# An antibody Fv against the helices of sigma-70

A surface that mixes exposed hydrocarbon with arginine and lysine asks two things of a binder: it has to cover the greasy side chains without stranding the charged ones away from water or a partner. That is the problem at this largely helical site on RNA polymerase subunit sigma-70 from the Terrabacteria group.

The target sequence, which may be a single domain of the protein: MSRPLTSSKVDSVIDIDALTSTDPAVGLKAVHALQRFQQRMEAIHVANAREQGWSWQAIAGALGVSRQAVHQKHNRRK

The starting Fv: VH: EVQLVQSGRGLVRPGGSLRLSCAASGFFFSLQVMSWVRQGPGMGLEWVSTIIVLFGNPYYVDSVKGRFTISRDNSKDTLFLHMTSLRAEDTAVYYCAKELLESMDPDGFDSWGQGTLVTVSS VL: DIVMTQSPSTLSASVGDRVTITCRASQSISNYLAWYQQKPGKAPKLLMYKASTLHTGVPSRFSGSGSGTEFTLTISSLQTDDFATYYCQKQDLLTHTFGPGTKVEIK

This is the structural model for those sequences.
């Protein structure tokens, strides 16, 4: 079967069609999946920053939130 | 409905190569963290490799680094494990698994493929 | 590296028994622990995660507890469907370590 779209754009943004769907059953599931993925990526980068010796204040600055917010959200992993 | 359908069994000689596949459906494949887990004959489970599917970032257990490569094709919603320099101790059933992404915390593997037996023997 | 152990390695029990399986980590893992059930020839099935959060569709007779280094899986009244091998798993964000398993056999 031939490919209908360019591989690089389809690979990166396959969920764009779902995110812009006029069907809310599709669109809301896509939005929820994206939110869960973003939260996991944030946790991974915070953990990596902590392992590299970043302070909670530096992490908060990078995320654009308060030090207290990032510490409360992520301190369980250290 | 989430499904993970794996390629069929493989038989290889020591030093040989094999590529496993795991076709995914029922979820947004690119927005996932996927893993390979193996189980030797009569043995427990051993984590092998993890990929952040969207970007392709790979992670491996030390015993397979430099020999195994995890990858994916997002256009086909398919996960791969390319194995080279195979040894007898790599003989196992290999499962692909999808992480339950309900929160930022680690959540466990909520969906598993049926398993692919890989036998490495002369 | 964190070592995961389970006890007992094998447990004989009868239908209706209360069964407790223990998982221990060599260092604190907070509550980042999952439990799986596996029957012969089948893939593992997730029972619970975050030590005590029951996965969707898992019967309420299964419960989990613990934090830090010691965790338990309890089956309040064993059913015939519950004879299987149970694995605990330390989950980090990207890497994982399984315990060696506990086989629950019919007495």
């Amino acid at each position: 079967m031939s490919r209908p779209l360019t591989s690089s754009k389809v690979d990166s943004v396959i969920d764009i069609d779902a995110l812009t769907s006029t069907d809310p059953a599709v669109g809301l599931k896509a939005v929820h999946a994206l939110q869960r993925f973003q939260q996991r990526m944030e946790a991974i980068h915070v953990a990596n920053a902590r392992e590299q010796g970043w302070s909670w204040q530096a992490i908060a600055g990078a995320l654009g939130v308060s030090r207290q917010a990032v510490h409360q959200k992520h301190n369980r992993r250290k | 409905e989430v499904q993970l359908v794996q390629s069929g069994r493989g038989l290889v000689r020591p030093g040989g190569s094999l590529r496993l596949s795991c076709a995914a459906s029922g979820f947004f494949f690119s927005l996932q963290v996927m893993s390979w887990v193996r189980q030797g004959p009569g043995m427990g489970l051993e984590w092998v490799s993890t990929i952040i599917v969207l970007f392709g970032n790979p992670y491996y257990v030390d015993s397979v680094k430099g020999r195994f490569t995890i990858s994916r094709d997002n256009s086909k919603d398919t996960l791969f494990l390319h194995m080279t320099s195979l040894r007898a101790e790599d003989t196992a059933v290999y499962y692909c698994a999808k992480e339950l992404l309900e929160s930022m915390d680690p959540d466990g593997f909520d969906s598993w493929g049926q398993g692919t037996l890989v036998t490495v023997s002369s | 590296d964190i070592v995961m152990t389970q006890s007992p390695s094998t447990l004989s029990a009868s239908v209706g028994d209360r069964v407790t399986i223990t998982c221990r980590a060599s260092q604190s893992i907070s509550n980042y622990l999952a439990w799986y059930q596996q029957k012969p020839g089948k893939a593992p099935k997730l029972l619970m995660y975050k030590a005590s959060t029951l996965h969707t569709g898992v019967p309420s007779r299964f419960s989990g507890s613990g934090s830090g280094t010691e965790f338990t899986l309890t089956i309040s009244s064993l059913q015939t469907d519950d004879f299987a091998t149970y694995y605990c798993q330390k989950q980090d964000l990207l890497t994982h370590t399984f315990g060696p398993g506990t086989k629950v056999e019919i007495k």

All structures and effects here are computational: a prediction, not an assay, decides each outcome. Binder residues carry H: or L: for the heavy or light chain, target residues have no prefix, and numbering is sequential along each chain rather than by an antibody scheme. Each mutant is built on the best design so far, the incumbent, and compared with it.

At the outset, CDR-H1 and CDR-H2 cover a nonpolar patch around Ala33, Leu34, Phe37 and Met41. Acidic residues in CDR-H3 pair with Arg36, Arg40, Arg76 and Arg77, while the light chain rests against Ala43, Ile44 and Arg77.

## The heavy chain around Phe37

Predicted binding after H:L31Q/H:V33L is weaker, and the starting design stays. H:Leu31 lies against Ala33, Leu34 and Phe37, and glutamine there gives up Ala33. Meanwhile H:Leu33 settles against Arg40, which valine only grazes. A polar amide on a greasy patch is the likelier culprit, though the two changes are not separated.

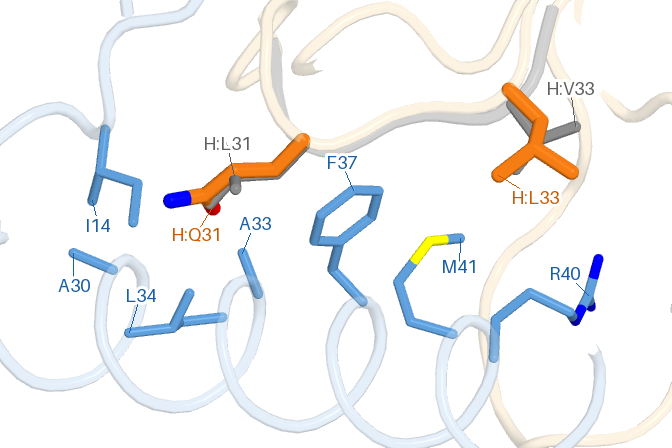
H:L31Q/H:V33L beside Ala33, Leu34, Phe37 and Arg40, with old side chains in gray, new ones in orange and target residues in blue. The close-ups each come from a single predicted structure, whose polar contacts are dashed; some don't hold up in repeat predictions, and the text doesn't count them.

If we introduce H:V33F, we see tighter predicted binding, and this mutant becomes the incumbent. Where valine hardly reaches the target, the phenyl ring meets Phe37, Arg40, Met41 and Ile44. These lie along one face of a helix, so the ring presumably fills space over a largely nonpolar surface that valine leaves uncovered.

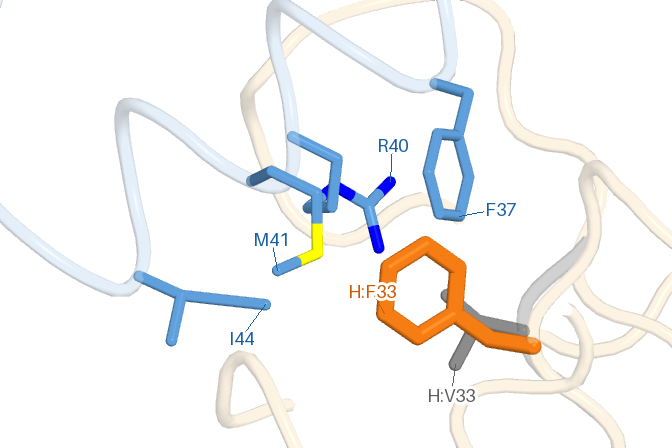
H:V33F with Phe37, Arg40, Met41 and Ile44.

The H:L54I mutant is expected to bind worse, and we keep leucine. In the incumbent, H:Leu54 touches Ser12, Val13, Ile14 and Phe37, whereas isoleucine holds only Ile14 and Phe37. The two are the same size, which points to shape: branching nearer the backbone seems to draw the side chain away from the target's loop.

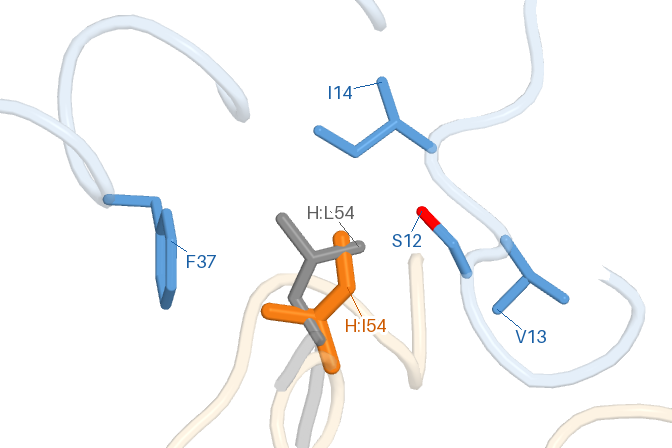
H:L54I with Ser12, Val13, Ile14 and Phe37.

## CDR-H3 and the light chain at the basic flank

Bearing L:S28Y/L:Y32L, the binder holds the target with about the same computed strength, so the incumbent stands. L:Ser28 only brushes Lys78, and tyrosine there finds no lasting partner. L:Leu32 loses most of the contact that L:Tyr32 makes with Arg77. Elsewhere H:Met104 gains His74, while Arg40 loses its backbone hydrogen bond with H:Ser103 and its salt bridge with H:Asp107. Either these contacts matter little or the gains and losses cancel.

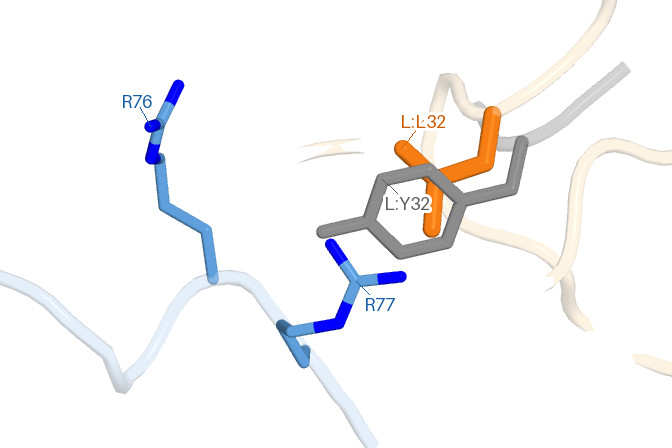
L:Y32L with Arg76 and Arg77.

When H:L101I/L:L93H is introduced, the modelled complex is weaker, and the pair is dropped. H:Ile101 keeps Arg36 but lets go of Arg40. L:His93 stays against Ala43 and Ile44, replaces leucine's packing against Arg77 with a hydrogen bond, and adds a backbone hydrogen bond with Arg40. CDR-H3 gains some packing through H:Met104 and H:Pro106, but the backbone hydrogen bonds linking H:Ser103, H:Met104 and H:Asp105 to Arg40 disappear. That disturbance may explain the loss, and either change could cause it.

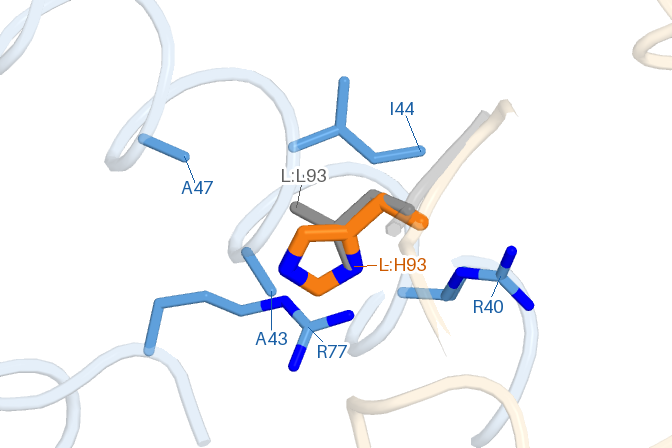
L:L93H with Arg40, Ala43, Ile44 and Arg77.

Predicted binding after H:M104T is about the same, and methionine stays. Threonine keeps Gln39 but loses Lys73 and the backbone hydrogen bond with Arg40. H:Ser103 and H:Asp107 also release Arg40. Methionine's long nonpolar chain apparently earns little in these polar surroundings.

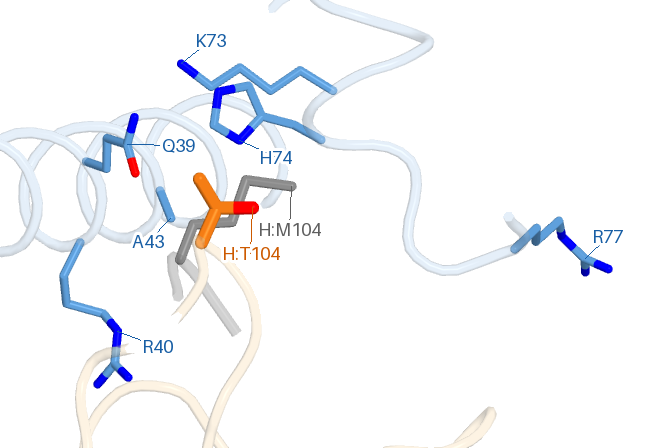
H:M104T with Gln39, Arg40, Lys73 and His74.

## The two ends of the nonpolar strip

If we introduce H:L31F/L:Y32F, the prediction is tighter binding, and both changes pass into the incumbent. H:Phe31 retains Ala33, Leu34 and Phe37 and extends to Asp15, Ile16 and Leu19. L:Phe32, without tyrosine's hydroxyl, touches Arg76 as well as Arg77.

The binder also shifts on the target. H:Phe28 comes against Asp15, with which H:Phe29 and H:Ser30 now form backbone hydrogen bonds, while H:Leu54 loses Ile14 and H:Ser103 and H:Asp107 lose their bonds with Arg40. A ring that spans two helical segments is an attractive explanation, but the credit belongs to the pair.

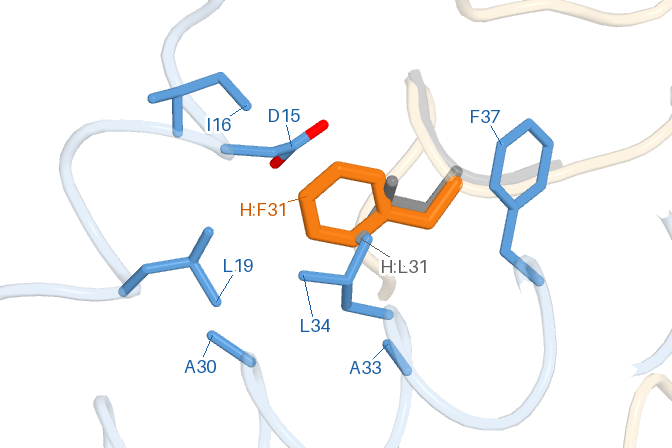
H:L31F with Asp15, Ile16, Leu19, Ala33, Leu34 and Phe37.

The L:L94W mutant is predicted to bind far worse and is discarded. Leucine sits on Ile44, whereas the indole lies farther along, against Ala47 and Asn48. Across the interface, H:Phe29 loses its bond with Asp15 and H:Phe31 loses Ile16. Tryptophan is probably too bulky for leucine's place and unsettles the seating of the whole Fv.

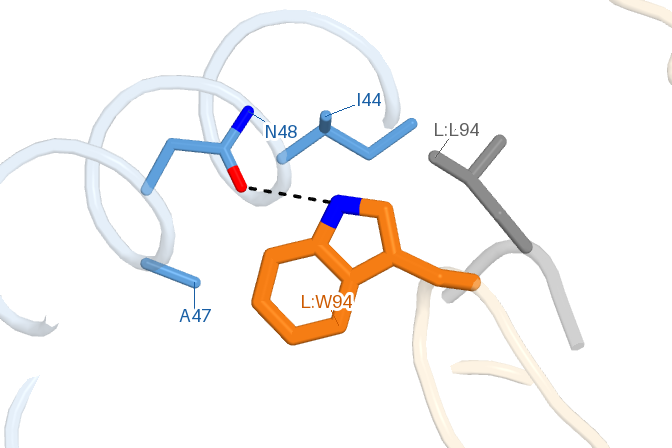
L:L94W with Ile44, Ala47 and Asn48.

## The loops facing the arginines

Bearing H:S103T/H:D105E, the binder has essentially unchanged predicted affinity, and neither change is kept. Serine and threonine alike only skim the target. H:Glu105 preserves the backbone hydrogen bond with Arg40 and moves the salt bridge from Arg76 to Arg77, while H:Phe31 loses Ile16. With adjacent arginines on offer, an acid of either length seems able to find a partner.

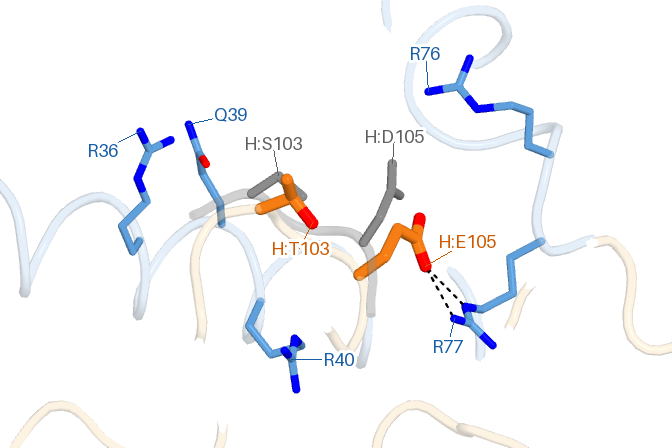
H:S103T/H:D105E with Arg36, Gln39, Arg40, Arg76 and Arg77.

When H:M104N/L:Q27E is introduced, the computed complex is about as tight as before, so the incumbent remains. Asparagine exchanges methionine's hold on Gln39, Lys73 and Arg40 for glancing contacts. L:Glu27 just reaches Lys78, where glutamine has no stable contact. H:Leu101 also loses Arg36, and H:Asp105 its backbone bond with Arg40. The contacts alone would suggest a loss and do not explain the tie.

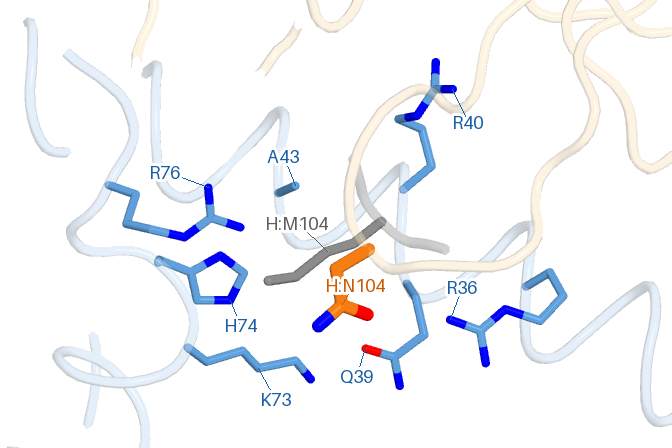
H:M104N with Arg36, Gln39, Arg40, Ala43 and Lys73.

Modelled binding after L:F32M is much the same, and phenylalanine stays. Methionine keeps Arg77 and gives up Arg76. An aromatic ring thus looks dispensable here, in keeping with the earlier mutant that carries leucine at this position.

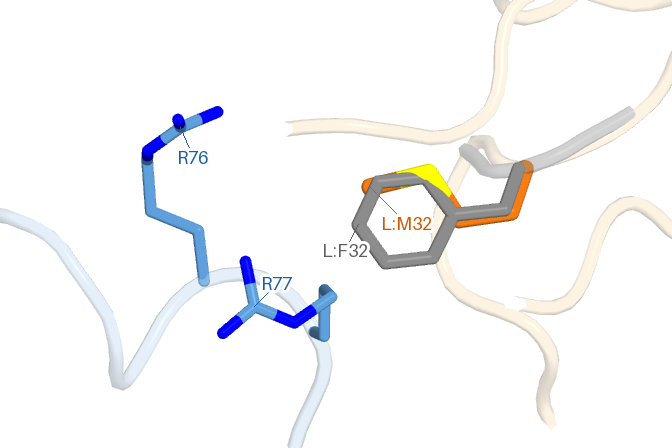
L:F32M with Arg76 and Arg77.

If we introduce H:E99N/H:E102F, we see far looser predicted binding, and the mutant is rejected. H:Glu99 forms a salt bridge with Arg40, which the shorter, neutral asparagine scarcely reaches. H:Phe102 keeps glutamate's backbone hydrogen bond with Arg36. Arg40 loses its bond with H:Met104 but picks up H:Ser103 and H:Asp107, and H:Arg72 pairs with Asp11, none of which rescues the design. Removing two negative charges opposite a basic helix is the plausible cost, although we cannot divide it between them.

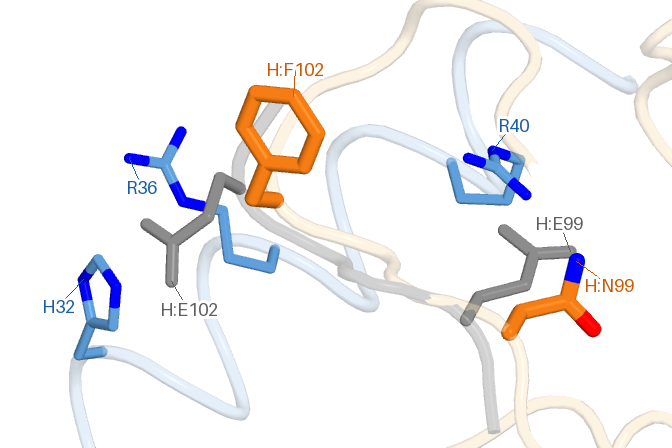
H:E99N/H:E102F with His32, Arg36 and Arg40.

The H:M104E/H:D107S mutant is expected to bind better, and it takes over as the incumbent. H:Glu104 keeps Gln39 and Lys73, adds His74 and loses the backbone hydrogen bond with Arg40. H:Ser107, like the aspartate it replaces, is only marginally in touch with Arg40. Glutamate makes no salt bridge here, so the benefit may come from the general attraction between an acid and its basic neighbourhood.

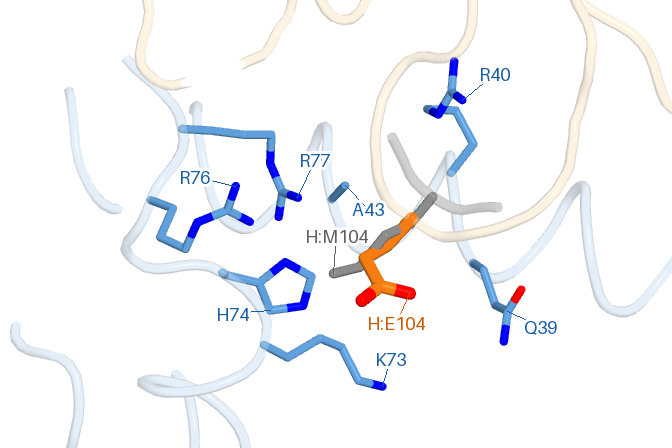
H:M104E with Gln39, Arg40, Lys73, His74, Arg76 and Arg77.

## Along the helix from Ala33 to Ile44

Bearing H:L54R/H:L100M, the binder is predicted to hold the target less strongly, and we set it aside. H:Leu54 touches Val13 and Phe37, but arginine keeps only Phe37. H:Met100 grazes Arg40 just as leucine does. Suspicion therefore falls on the arginine, which brings charge to a nonpolar patch and, like isoleucine before it, loses Val13.

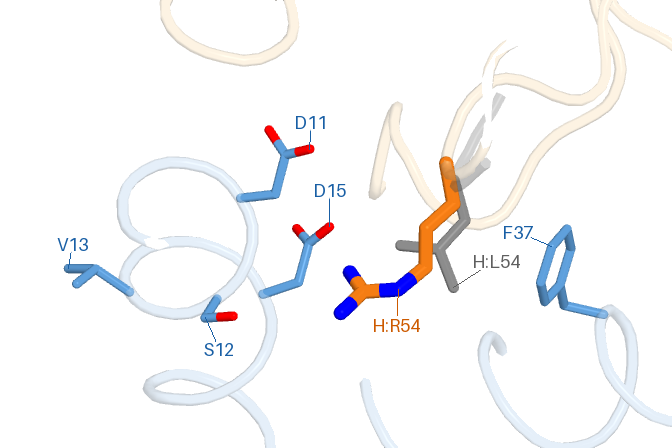
H:L54R with Asp11, Val13, Asp15 and Phe37.

When H:F31W/H:I52L is introduced, the modelled complex is far weaker, and the incumbent holds. Tryptophan gains Ala30 but loses Asp15 and Ile16, and H:Phe29 and H:Ser30 come away from Asp15 too. H:Leu52 keeps Met41 while losing Phe37. A new salt bridge from H:Glu104 to Arg76 and a backbone bond between L:Leu93 and Arg40 do not compensate. An oversized ring may be prying CDR-H1 away, and poorer coverage of Phe37 may add to the damage.

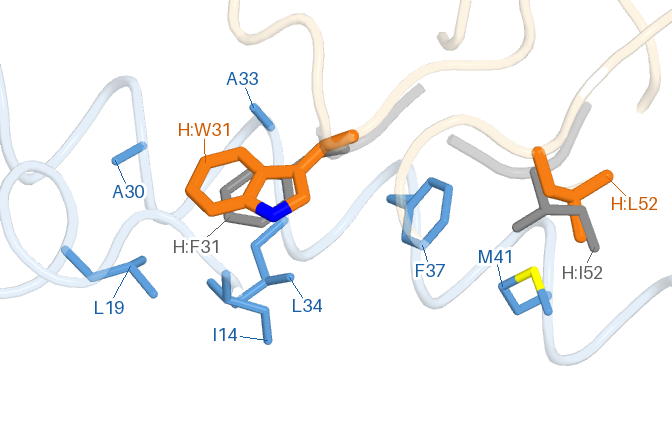
H:F31W/H:I52L with Leu19, Ala30, Ala33, Leu34, Phe37 and Met41.

Predicted binding after H:E104M is weaker, so glutamate stays. Methionine touches the same Gln39, Lys73 and His74 and even recovers the backbone hydrogen bond with Arg40. Because H:Ser107 remains in place, this reversal isolates a contribution from the glutamate. Charge is the likely reason, especially as the mutants with neutral threonine or asparagine offer no gain over methionine.

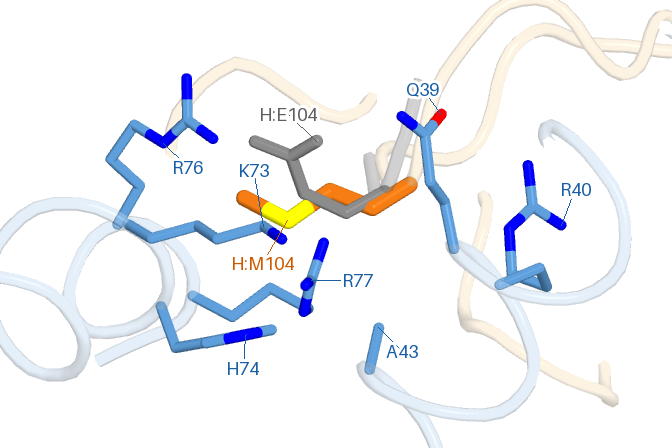
H:E104M with Gln39, Arg40, Lys73 and His74.

If we introduce H:F33P, the prediction is far looser binding, and phenylalanine is retained. The mutant cannot be placed reliably on the target, so there are no new contacts to read. Proline removes the ring that covers Phe37, Arg40, Met41 and Ile44, and its constrained backbone may also distort the loop.

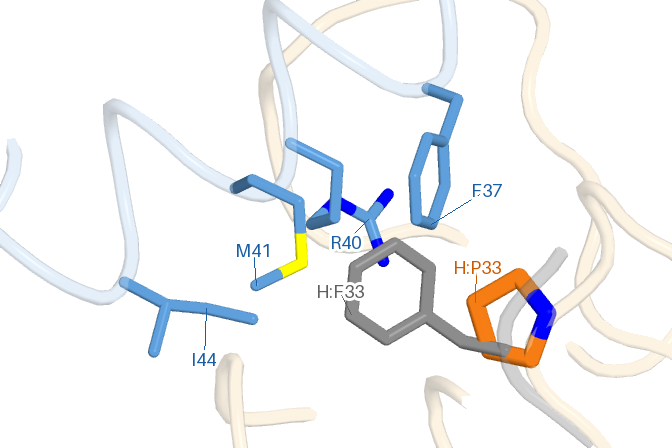
H:F33P with Phe37, Arg40, Met41 and Ile44.

The L:L93D mutant is computed to bind worse and is not adopted. Aspartate forms salt bridges with Arg40 and Arg77 and a backbone hydrogen bond with Arg40. It keeps Ile44 but gives up leucine's packing against Ala43 and Arg77. Nearby, H:Glu104 gains a backbone bond with Arg77 and H:Asp105 loses its own with Arg40. Stripping water from a carboxylate beside Ile44 may cost more than the ion pairs return.

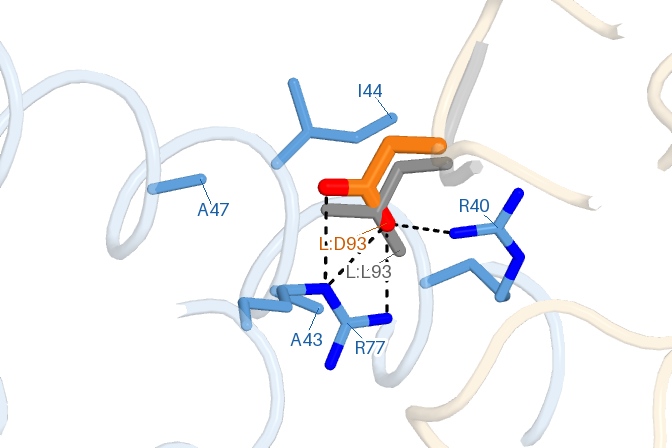
L:L93D with Arg40, Ala43, Ile44 and Arg77.

## The interface as a whole

The best design carries H:L31F/H:V33F/H:M104E/H:D107S and L:Y32F. It is predicted to bind far better than the starting Fv, and its interface is modelled with confidence.

Its sequence: VH: EVQLVQSGRGLVRPGGSLRLSCAASGFFFSFQFMSWVRQGPGMGLEWVSTIIVLFGNPYYVDSVKGRFTISRDNSKDTLFLHMTSLRAEDTAVYYCAKELLESEDPSGFDSWGQGTLVTVSS VL: DIVMTQSPSTLSASVGDRVTITCRASQSISNFLAWYQQKPGKAPKLLMYKASTLHTGVPSRFSGSGSGTEFTLTISSLQTDDFATYYCQKQDLLTHTFGPGTKVEIK

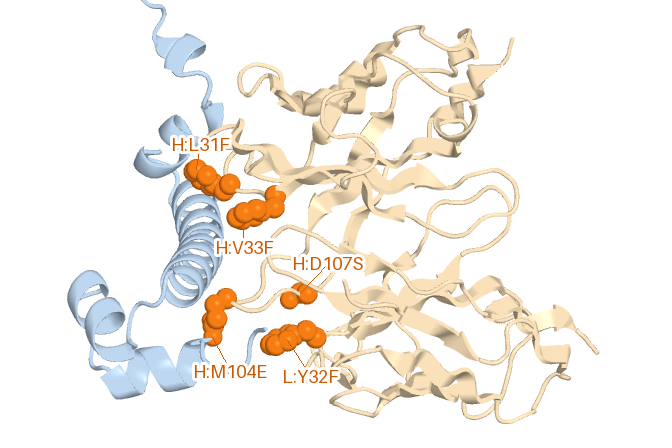
The final complex, with the target in pale blue, the binder in pale orange and side chains that differ from the start as orange spheres.

On the nonpolar strip, the predictions favor hydrocarbon of closely fitting shape. The clearest case is H:Phe33, lying over Phe37, Met41 and Ile44. H:Phe31 reaches from Phe37 to Ile16 and Leu19, with the neighbouring loop residues bonded to Asp15, though it is tested only in company. Leucine is preferred over the alternatives tried at H:54, L:93 and L:94.

On the basic flank, they favor an acidic CDR-H3: H:Glu99 against Arg40, H:Glu102 beside Arg36, H:Glu104 near Lys73 and His74, and either acid at H:105. Position L:32 is comparatively tolerant.

The changes to avoid are proline at H:33, tryptophan at L:94 and probably at H:31, joint removal of the acids at H:99 and H:102, and polar or charged side chains on the nonpolar strip. In these models, negative charge helps where the target is polar and basic, but even new salt bridges do not pay for replacing a well-seated leucine.